# Side-chain changes in a nanobody designed against a small Carnobacterium protein

The target was the uncharacterized 9.1 kDa protein encoded in the 3' region of the BM1 immunity protein gene of Carnobacterium maltaromaticum. The site considered here comprised helical surface in the latter half of the chain, together with nearby loop and C-terminal residues.

Target sequence: MATITDLLNDLKIDLGNESLQNVLENYLEELEQANAAVPIILGRMNIDISTAIRKDGVTLSEIQSKKLKELISISYIKYGY

Starting binder, a nanobody (VHH) of 121 residues: EVQLVESGGGVVQPGGSLRLSCAASGFLSDSLNMSWVRQAPGKGPEWVSWIQLVLDFEFYADSVKGRFTISRDNSKNTLYLQMNSLRPEDTALYYCARDAPTYYGYSFDYSSQGTLVTVSS

Co-folded model of the target and the binder:
């Protein structure tokens, strides 16, 4: 939990895209309030991040890409296959 | 409709290499994730690798990290898995699948039939 919020806070500070920044801020607030299970929140976040990037053609720095990749890897949940 | 057809399996010796291909008919541009999954005889499915198609982020299970590489060729609508330094425990049916996270959860909504990889000395 703290690692996820640290990544989100670091990532949102350096973003040059308002739409993506808003997505990250909204999900940071939801995670802090613990209103739903973390995997569900992160799954929705992954959808909204991908949508914002596709819509706006976001270019990320190497550092931002690494942080976002780590965040997305946490959001991926192996379902019992 | 999306169809996934994989190829490239076979029998190799330990330490050998294979490259698996997964050709998609239909739309990959709307997909978020594509995965390689394997299932060893008598065991459940094991996630091997996935690629996040919007950002081209690549992810690997610890058991294959450093030996397997996922990639894609958008012009051919094809996903690849390069498998190096193969071990007998890599023996399994390998298939590709599309992961489609939704607001309600996460599921594979399309998968291929599978190609057998046998690593045997």
């Amino acid at each position: 939990m703290a690692t996820i919020t640290d990544l989100l806070n670091d990532l949102k500070i350096d973003l040059g895209n308002e739409s993506l920044q808003n997505v990250l801020e909204n999900y940071l607030e939801e995670l802090e309030q613990a209103n739903a299970a973390v995997p569900i929140i992160l799954g929705r976040m992954n959808i909204d991040i991908s949508t914002a990037i596709r819509k706006d053609g976001v270019t990320l720095s190497e550092i931002q890409s690494k942080k976002l990749k780590e965040l997305i890897s946490i959001s991926y949940i192996k379902y019992g296959y | 409709e999306v169809q996934l057809v994989e190829s490239g399996g076979g029998v190799v010796q330990p330490g050998g290499s294979l490259r698996l291909s997964c050709a998609a008919s239909g739309f990959l541009s709307d997909s978020l994730n594509m995965s390689w999954v394997r299932q060893a005889p008598g065991k459940g499915p094991e996630w091997v690798s996935w690629i996040q198609l919007v950002l081209d982020f690549e992810f690997y299970a610890d058991s294959v990290k450093g030996r397997f590489t996922i990639s894609r060729d958008n012009s051919k609508n094809t996903l690849y898995l390069q498998m190096n330094s193969l071990r007998p425990e890599d023996t399994a049916l390998y298939y590709c699948a599309r992961d489609a996270p939704t607001y309600y959860g996460y599921s594979f909504d399309y998968s291929s039939q599978g190609t057998l990889v046998t690593v045997s000395s």

All structures and binding effects described here were computed, and none was measured. Residues were numbered sequentially along each chain, without an antibody numbering scheme. In each round a script changed the working design, meaning the best binder so far, and only changes that improved the prediction were carried forward.

## The binder loops and the central target helix

In round 1, N33V and Q52N together likely made the binder neither tighter nor looser than the starting design. They placed a hydrophobic side chain in the first binding loop (CDR1) and a shorter amide in the second (CDR2). Neither design could be placed reliably on the target, and the changes were dropped.

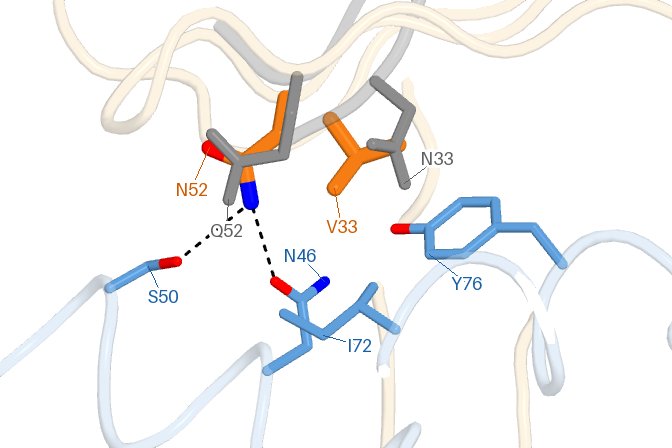
Binder changes Q52N and N33V are shown with old side chains in gray, new ones in orange, and target N46, S50, I72 and Y76 in blue. Dashes in these pictures mark polar contacts in a single prediction; only those that persist from model to model count as bonds in the text.

In round 2, with N33Y and P101V made, the binder was predicted to bind about equally well. An aromatic ring in CDR1 and removal of the rigid proline from the third loop (CDR3) still left its position unresolved, so the starting design stayed.

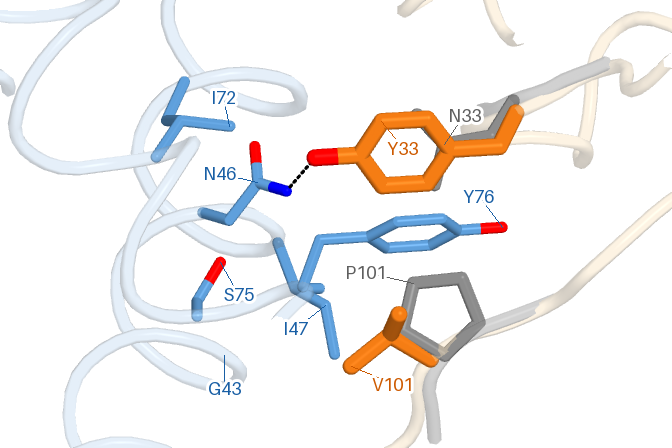
N33Y and P101V are shown with target G43, N46, I47, I72, S75 and Y76.

In round 3, the computed effect of Y106I with S107W was to reduce binding. The pair removed one aromatic ring from CDR3 and added a larger one next door. With no reliable placement before or after, contacts could not explain the loss, and both changes were discarded.

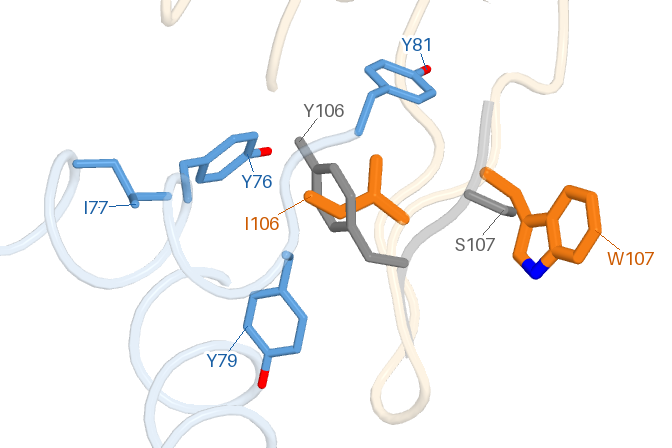
Y106I and S107W are shown with target Y76, I77, Y79 and Y81.

In round 4, the variant carrying L32V and N33V, set against the working design, was a stronger predicted binder. It adopted a defined pose, with binder V32 resting against target I47 and S50, and binder V33 grazing target N46 and Y76. Compact nonpolar side chains may have let CDR1 settle against the helix, although neither change was tested alone. Both entered the working design.

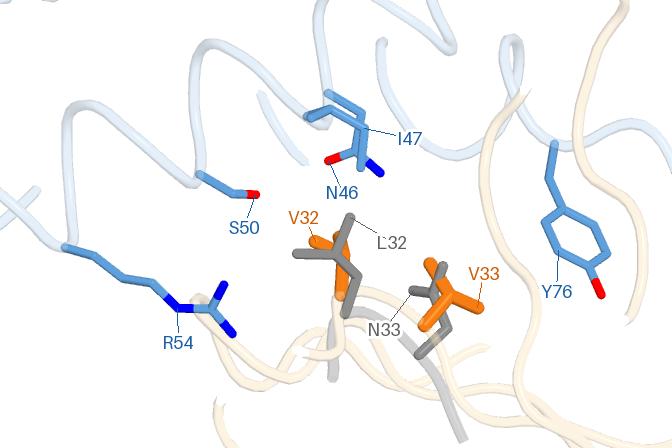
L32V and N33V are shown with target N46, I47, S50, R54 and Y76.

## The helical surface around target N46 and K69

In round 5, F59L with Y106V likely left binding neither tighter nor looser, and the pair was not kept. Binder F59 had lain against target K69, I72 and S73, whereas leucine, in a shifted pose, met target Y76. Binder Y106 had packed against target G43 and Y76 and hydrogen-bonded to N46; valine lacked that bond but touched G43, I47 and Y79. The new packing may have offset what was lost.

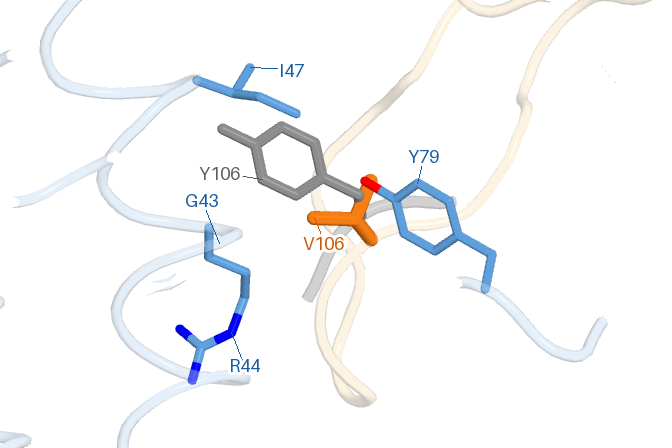
Y106V is shown with target G43, R44, I47 and Y79, with the old binder laid onto the new pose.

In round 6, with Q52N made alone, the binder was expected to bind about as well as before. Glutamine had hydrogen-bonded to target N46 and S50, while the shorter asparagine reached only S50. The pose moved, and the backbone of binder Y60 gained a possibly compensating bond to target Y81. The working design retained glutamine.

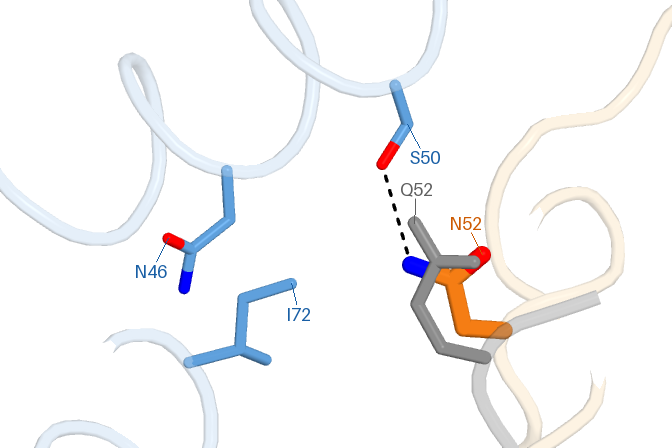
Q52N is shown with target N46, S50 and I72.

In round 7, what F57E did to predicted binding was reduce it. The binder's phenyl ring had covered target S65, L68, K69 and I72, and the glutamate variant could no longer be positioned with confidence. A carboxylate probably suited this largely nonpolar patch poorly despite the nearby lysine, so F57 remained.

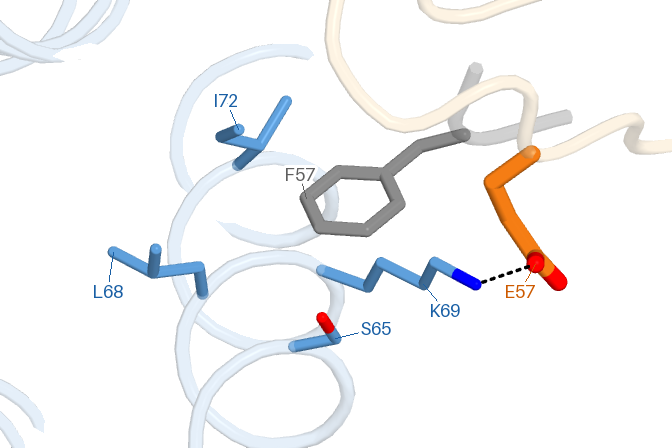
F57E is shown with target S65, L68, K69 and I72.

In round 8, the F59E and Y106I variant was modelled as roughly equivalent to the working design and was set aside. Binder E59 formed a salt bridge with target K69 but gave up packing against I72 and S73. Binder I106 lay against target Y76 and Y81, without tyrosine's bond to N46. In this pair, gaining a salt bridge brought no net benefit.

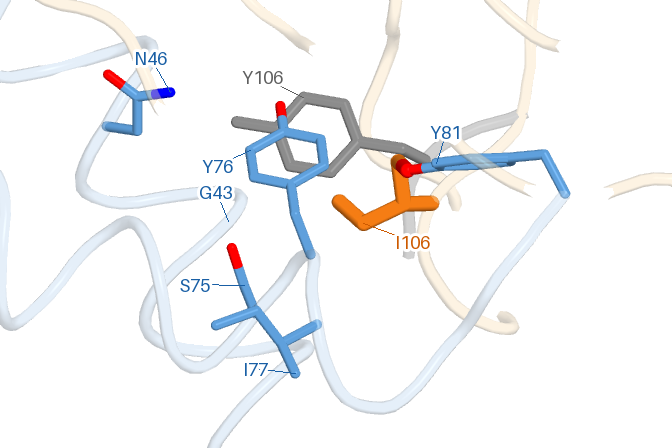
Y106I is shown with target G43, N46, S75, Y76, I77 and Y81.

## The region between target R44 and the C-terminal tail

In round 9, Q52N combined with D99I likely made the binder far tighter. Binder N52 preserved the hydrogen bonds to target N46 and S50. Binder D99 had bonded to and packed against target Y76, whereas isoleucine lay against I47 and Y79. Binder V33 also met target Y79, and binder S35 and W50 gained hydrogen bonds to the target backbone at Y79 and I77, respectively.

Because Q52N alone had been neutral, the gain pointed to D99I, at least in the presence of N52. Replacing a charge with a hydrophobic side chain plausibly made a seat for target Y79. Both changes were carried forward.

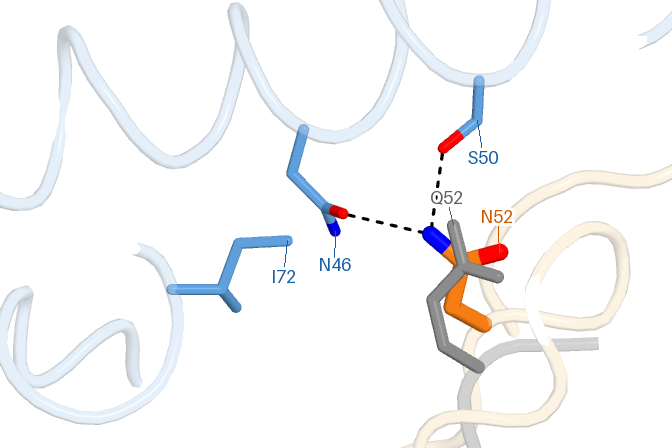
Q52N is shown with target N46, S50 and I72.

In round 10, with V33Y and the reversal I99D made, the binder was predicted to bind about equally well. In a shifted pose, binder Y33 contacted target I47, I72 and Y76 where valine had touched Y79. Binder D99 returned to target Y76, and binder S35 lost its bond to the tail. This looked like an alternative arrangement centred on target Y76, and it was not adopted.

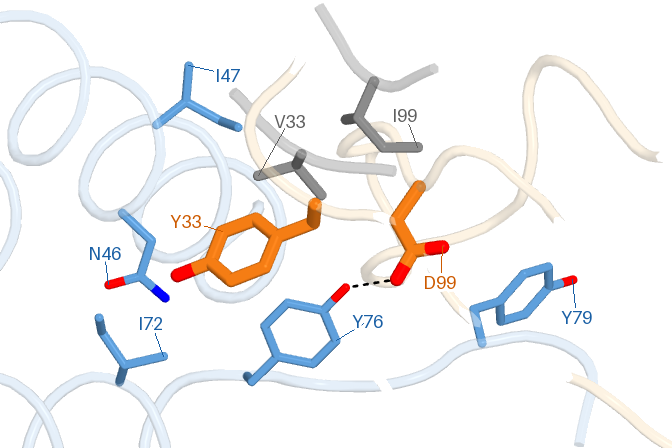
V33Y and I99D are shown with target N46, I47, I72, Y76 and Y79.

In round 11, the modelled effect of P101Q with Y104E was probably to reduce binding. Binder Q101 kept proline's contacts with target R44 and I47 and added a hydrogen bond to D48. However, binder E104 only brushed target I40, and the backbone bonds from binder positions 103 and 104 to target R44 disappeared. Their loss may have outweighed the new bond, and neither change was kept.

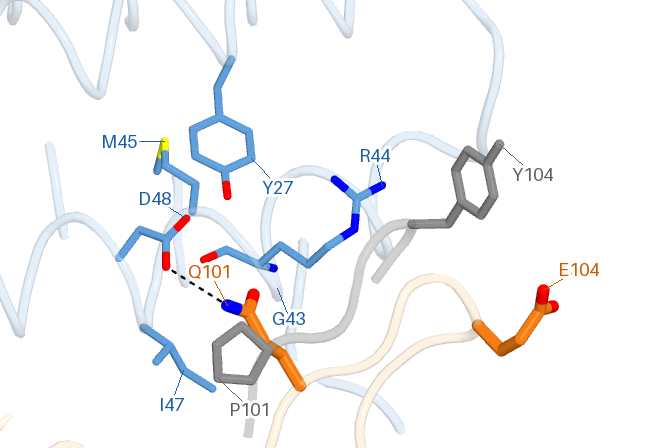
P101Q and Y104E are shown with target Y27, G43, R44, M45, I47 and D48.

## The CDR2 side of the interface

In round 12, the N52Q and L55F variant, set against the working design, was a far weaker predicted binder and was rejected. Binder N52 had bonded to target N46 and S50, and binder L55 had rested on target L68; afterwards no dependable pose remained. Both replacements were larger and might have crowded the helices, but their effects could not be separated.

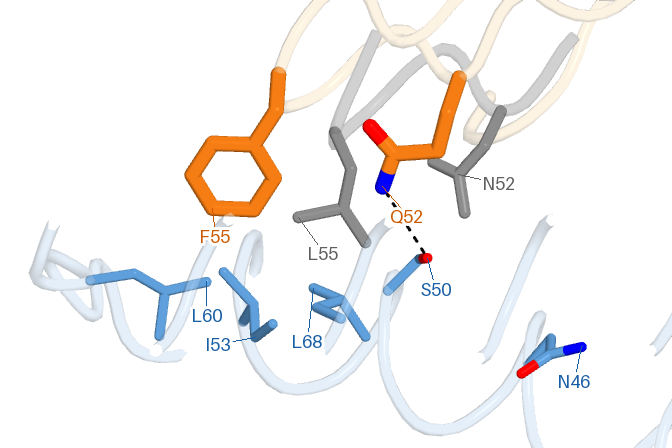
L55F and N52Q are shown with target N46, S50, I53, L60 and L68.

In round 13, F59V with Y106L likely made the binder neither tighter nor looser. Binder V59 held no stable contact where phenylalanine had reached target K69, I72 and S73. Binder L106 kept target G43 and Y79 and exchanged I40 for R44. New contacts nearby, including binder F57 against target S73, may have compensated for the lost ring at 59. The working design was unchanged.

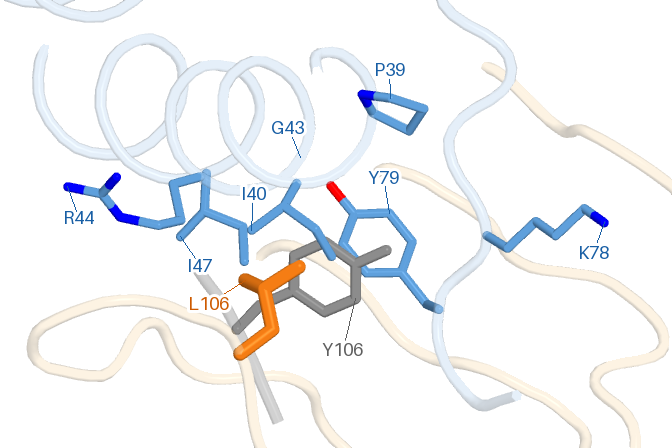
Y106L is shown with target P39, I40, G43, R44, I47, K78 and Y79.

## The loops facing target I47 and R44

In round 14, with V33Y made alone, the binder was predicted to bind far worse, so valine stayed. Tyrosine contacted target I47 and I77 instead of Y79, and binder S35 lost its bond to the target backbone. The same tyrosine had been tolerated alongside D99 in round 10, which suggested that a large ring at binder position 33 competed with I99 for space near target I47 and Y79.

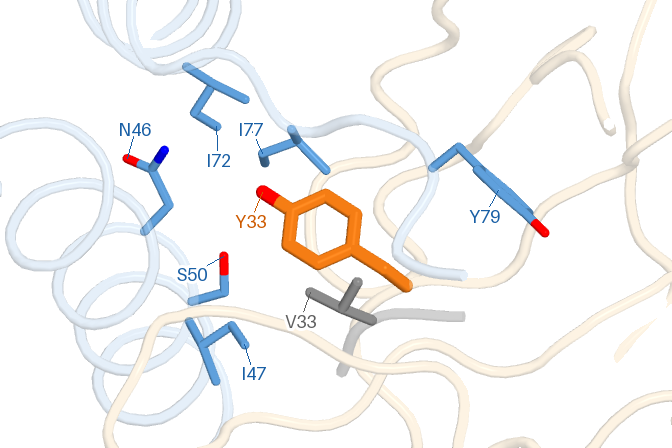
V33Y is shown with target N46, I47, S50, I72, I77 and Y79.

In round 15, P101Y did essentially nothing to computed binding and was not retained. Tyrosine kept proline's contact with target R44 but not with I47, and binder Y103 lost its backbone bond to target R44. Binder W47 gained contacts with target Y76, G80 and Y81, perhaps balancing those losses.

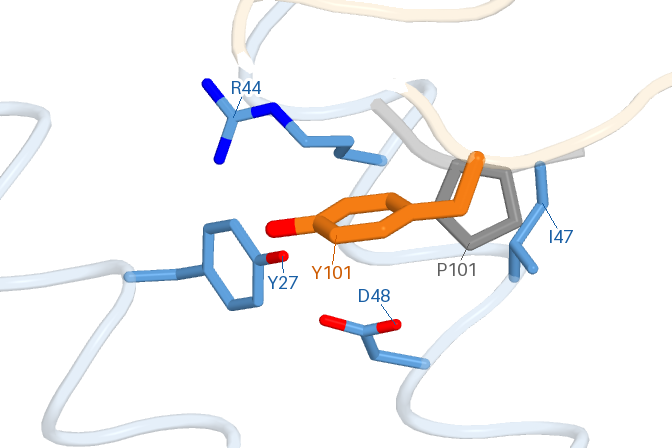
P101Y is shown with target Y27, R44, I47 and D48.

In round 16, the G105W variant was predicted to be about equivalent to the working design. Like glycine, tryptophan only skimmed target I40 and R44, so its large ring apparently buried little additional surface. Glycine was retained.

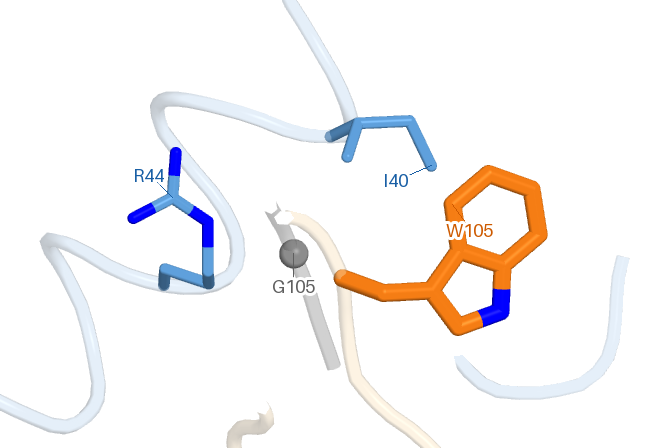
G105W is shown with target I40 and R44.

## The flanks at target L68 and G80

In round 17, L55V likely made the binder far looser, and it was discarded. Leucine had packed against target L68, whereas valine made only glancing contact with I53, L60, L68 and I72. The pose shifted, and binder V33 and S35 lost their hold on target Y79. The shorter side chain may have failed to support this flank, with consequences across the interface.

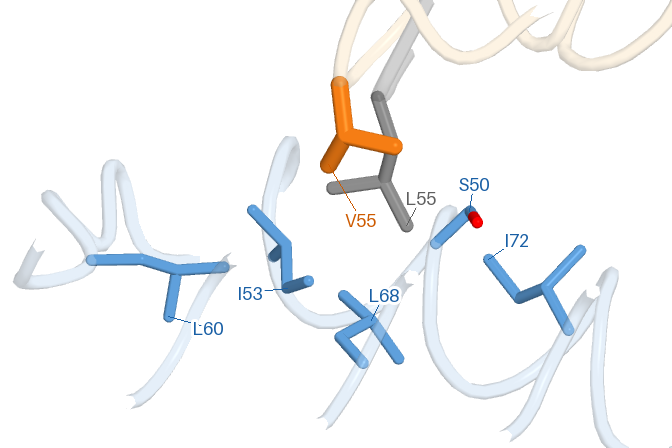
L55V is shown with target S50, I53, L60, L68 and I72.

In round 18, with F108L made, the binder was expected to bind slightly better. Leucine lay against target G80, as phenylalanine had. Binder V37 also reached target G80, and binder Y106 took over packing against target I77 from binder W50. The smaller side chain may have let the tail settle a little closer, and the change was kept.

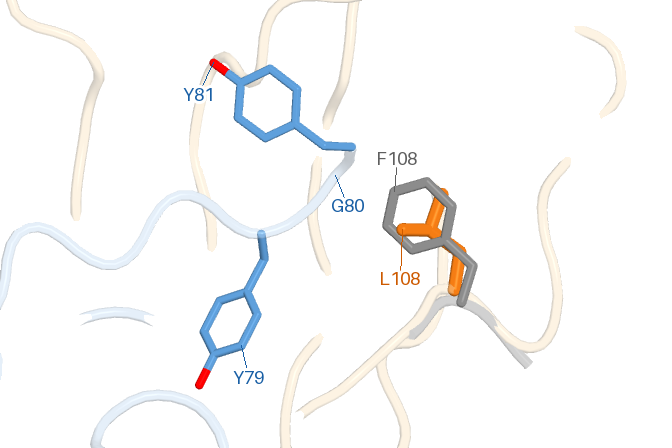
F108L is shown with target Y79, G80 and Y81.

## The interface as a whole

The best design came from round 18 and carried L32V, N33V, Q52N, D99I and F108L. It was predicted to bind far better than the start, with moderate confidence in the modelled interface.

Final sequence: EVQLVESGGGVVQPGGSLRLSCAASGFLSDSVVMSWVRQAPGKGPEWVSWINLVLDFEFYADSVKGRFTISRDNSKNTLYLQMNSLRPEDTALYYCARIAPTYYGYSLDYSSQGTLVTVSS

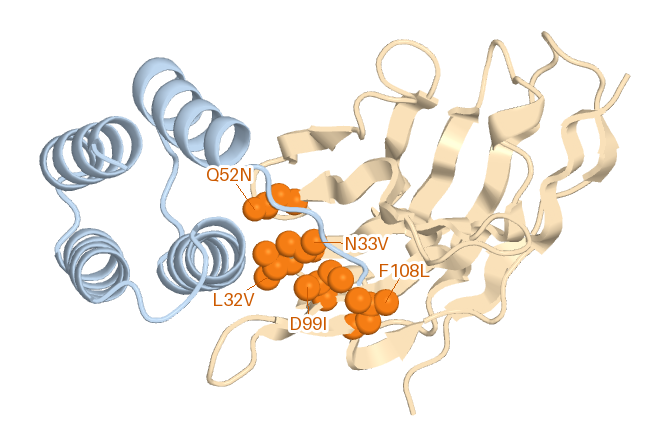
The whole final complex is shown with the target in pale blue, the binder in pale orange, and side chains that differ from the start as orange spheres.

The predictions favored a binder that offered aliphatic side chains to target I47 and the tail around Y79 and G80: valines at 32 and 33, isoleucine at 99 and, by a slight margin, leucine at 108. Hydrogen bonds surrounded this patch, from binder S35 and W50 to the tail's backbone and from binder N52 to target N46 and S50. Target R54 bonded to the binder backbone at 29 to 31, and target R44 did so at 103 and 104. Against the target helix bearing L68 and I72, the preferred binder residues were leucine at 55 and phenylalanine at 57.

Binder positions 59, 101, 105 and 106 accepted several replacements without net gain. The predictions argued against an acid at 57, a shorter side chain at 55 and tyrosine at 33 alongside I99. They also disfavored enlarging 52 and 55 together and, less certainly, pairing glutamine at 101 with glutamate at 104, next to target R44.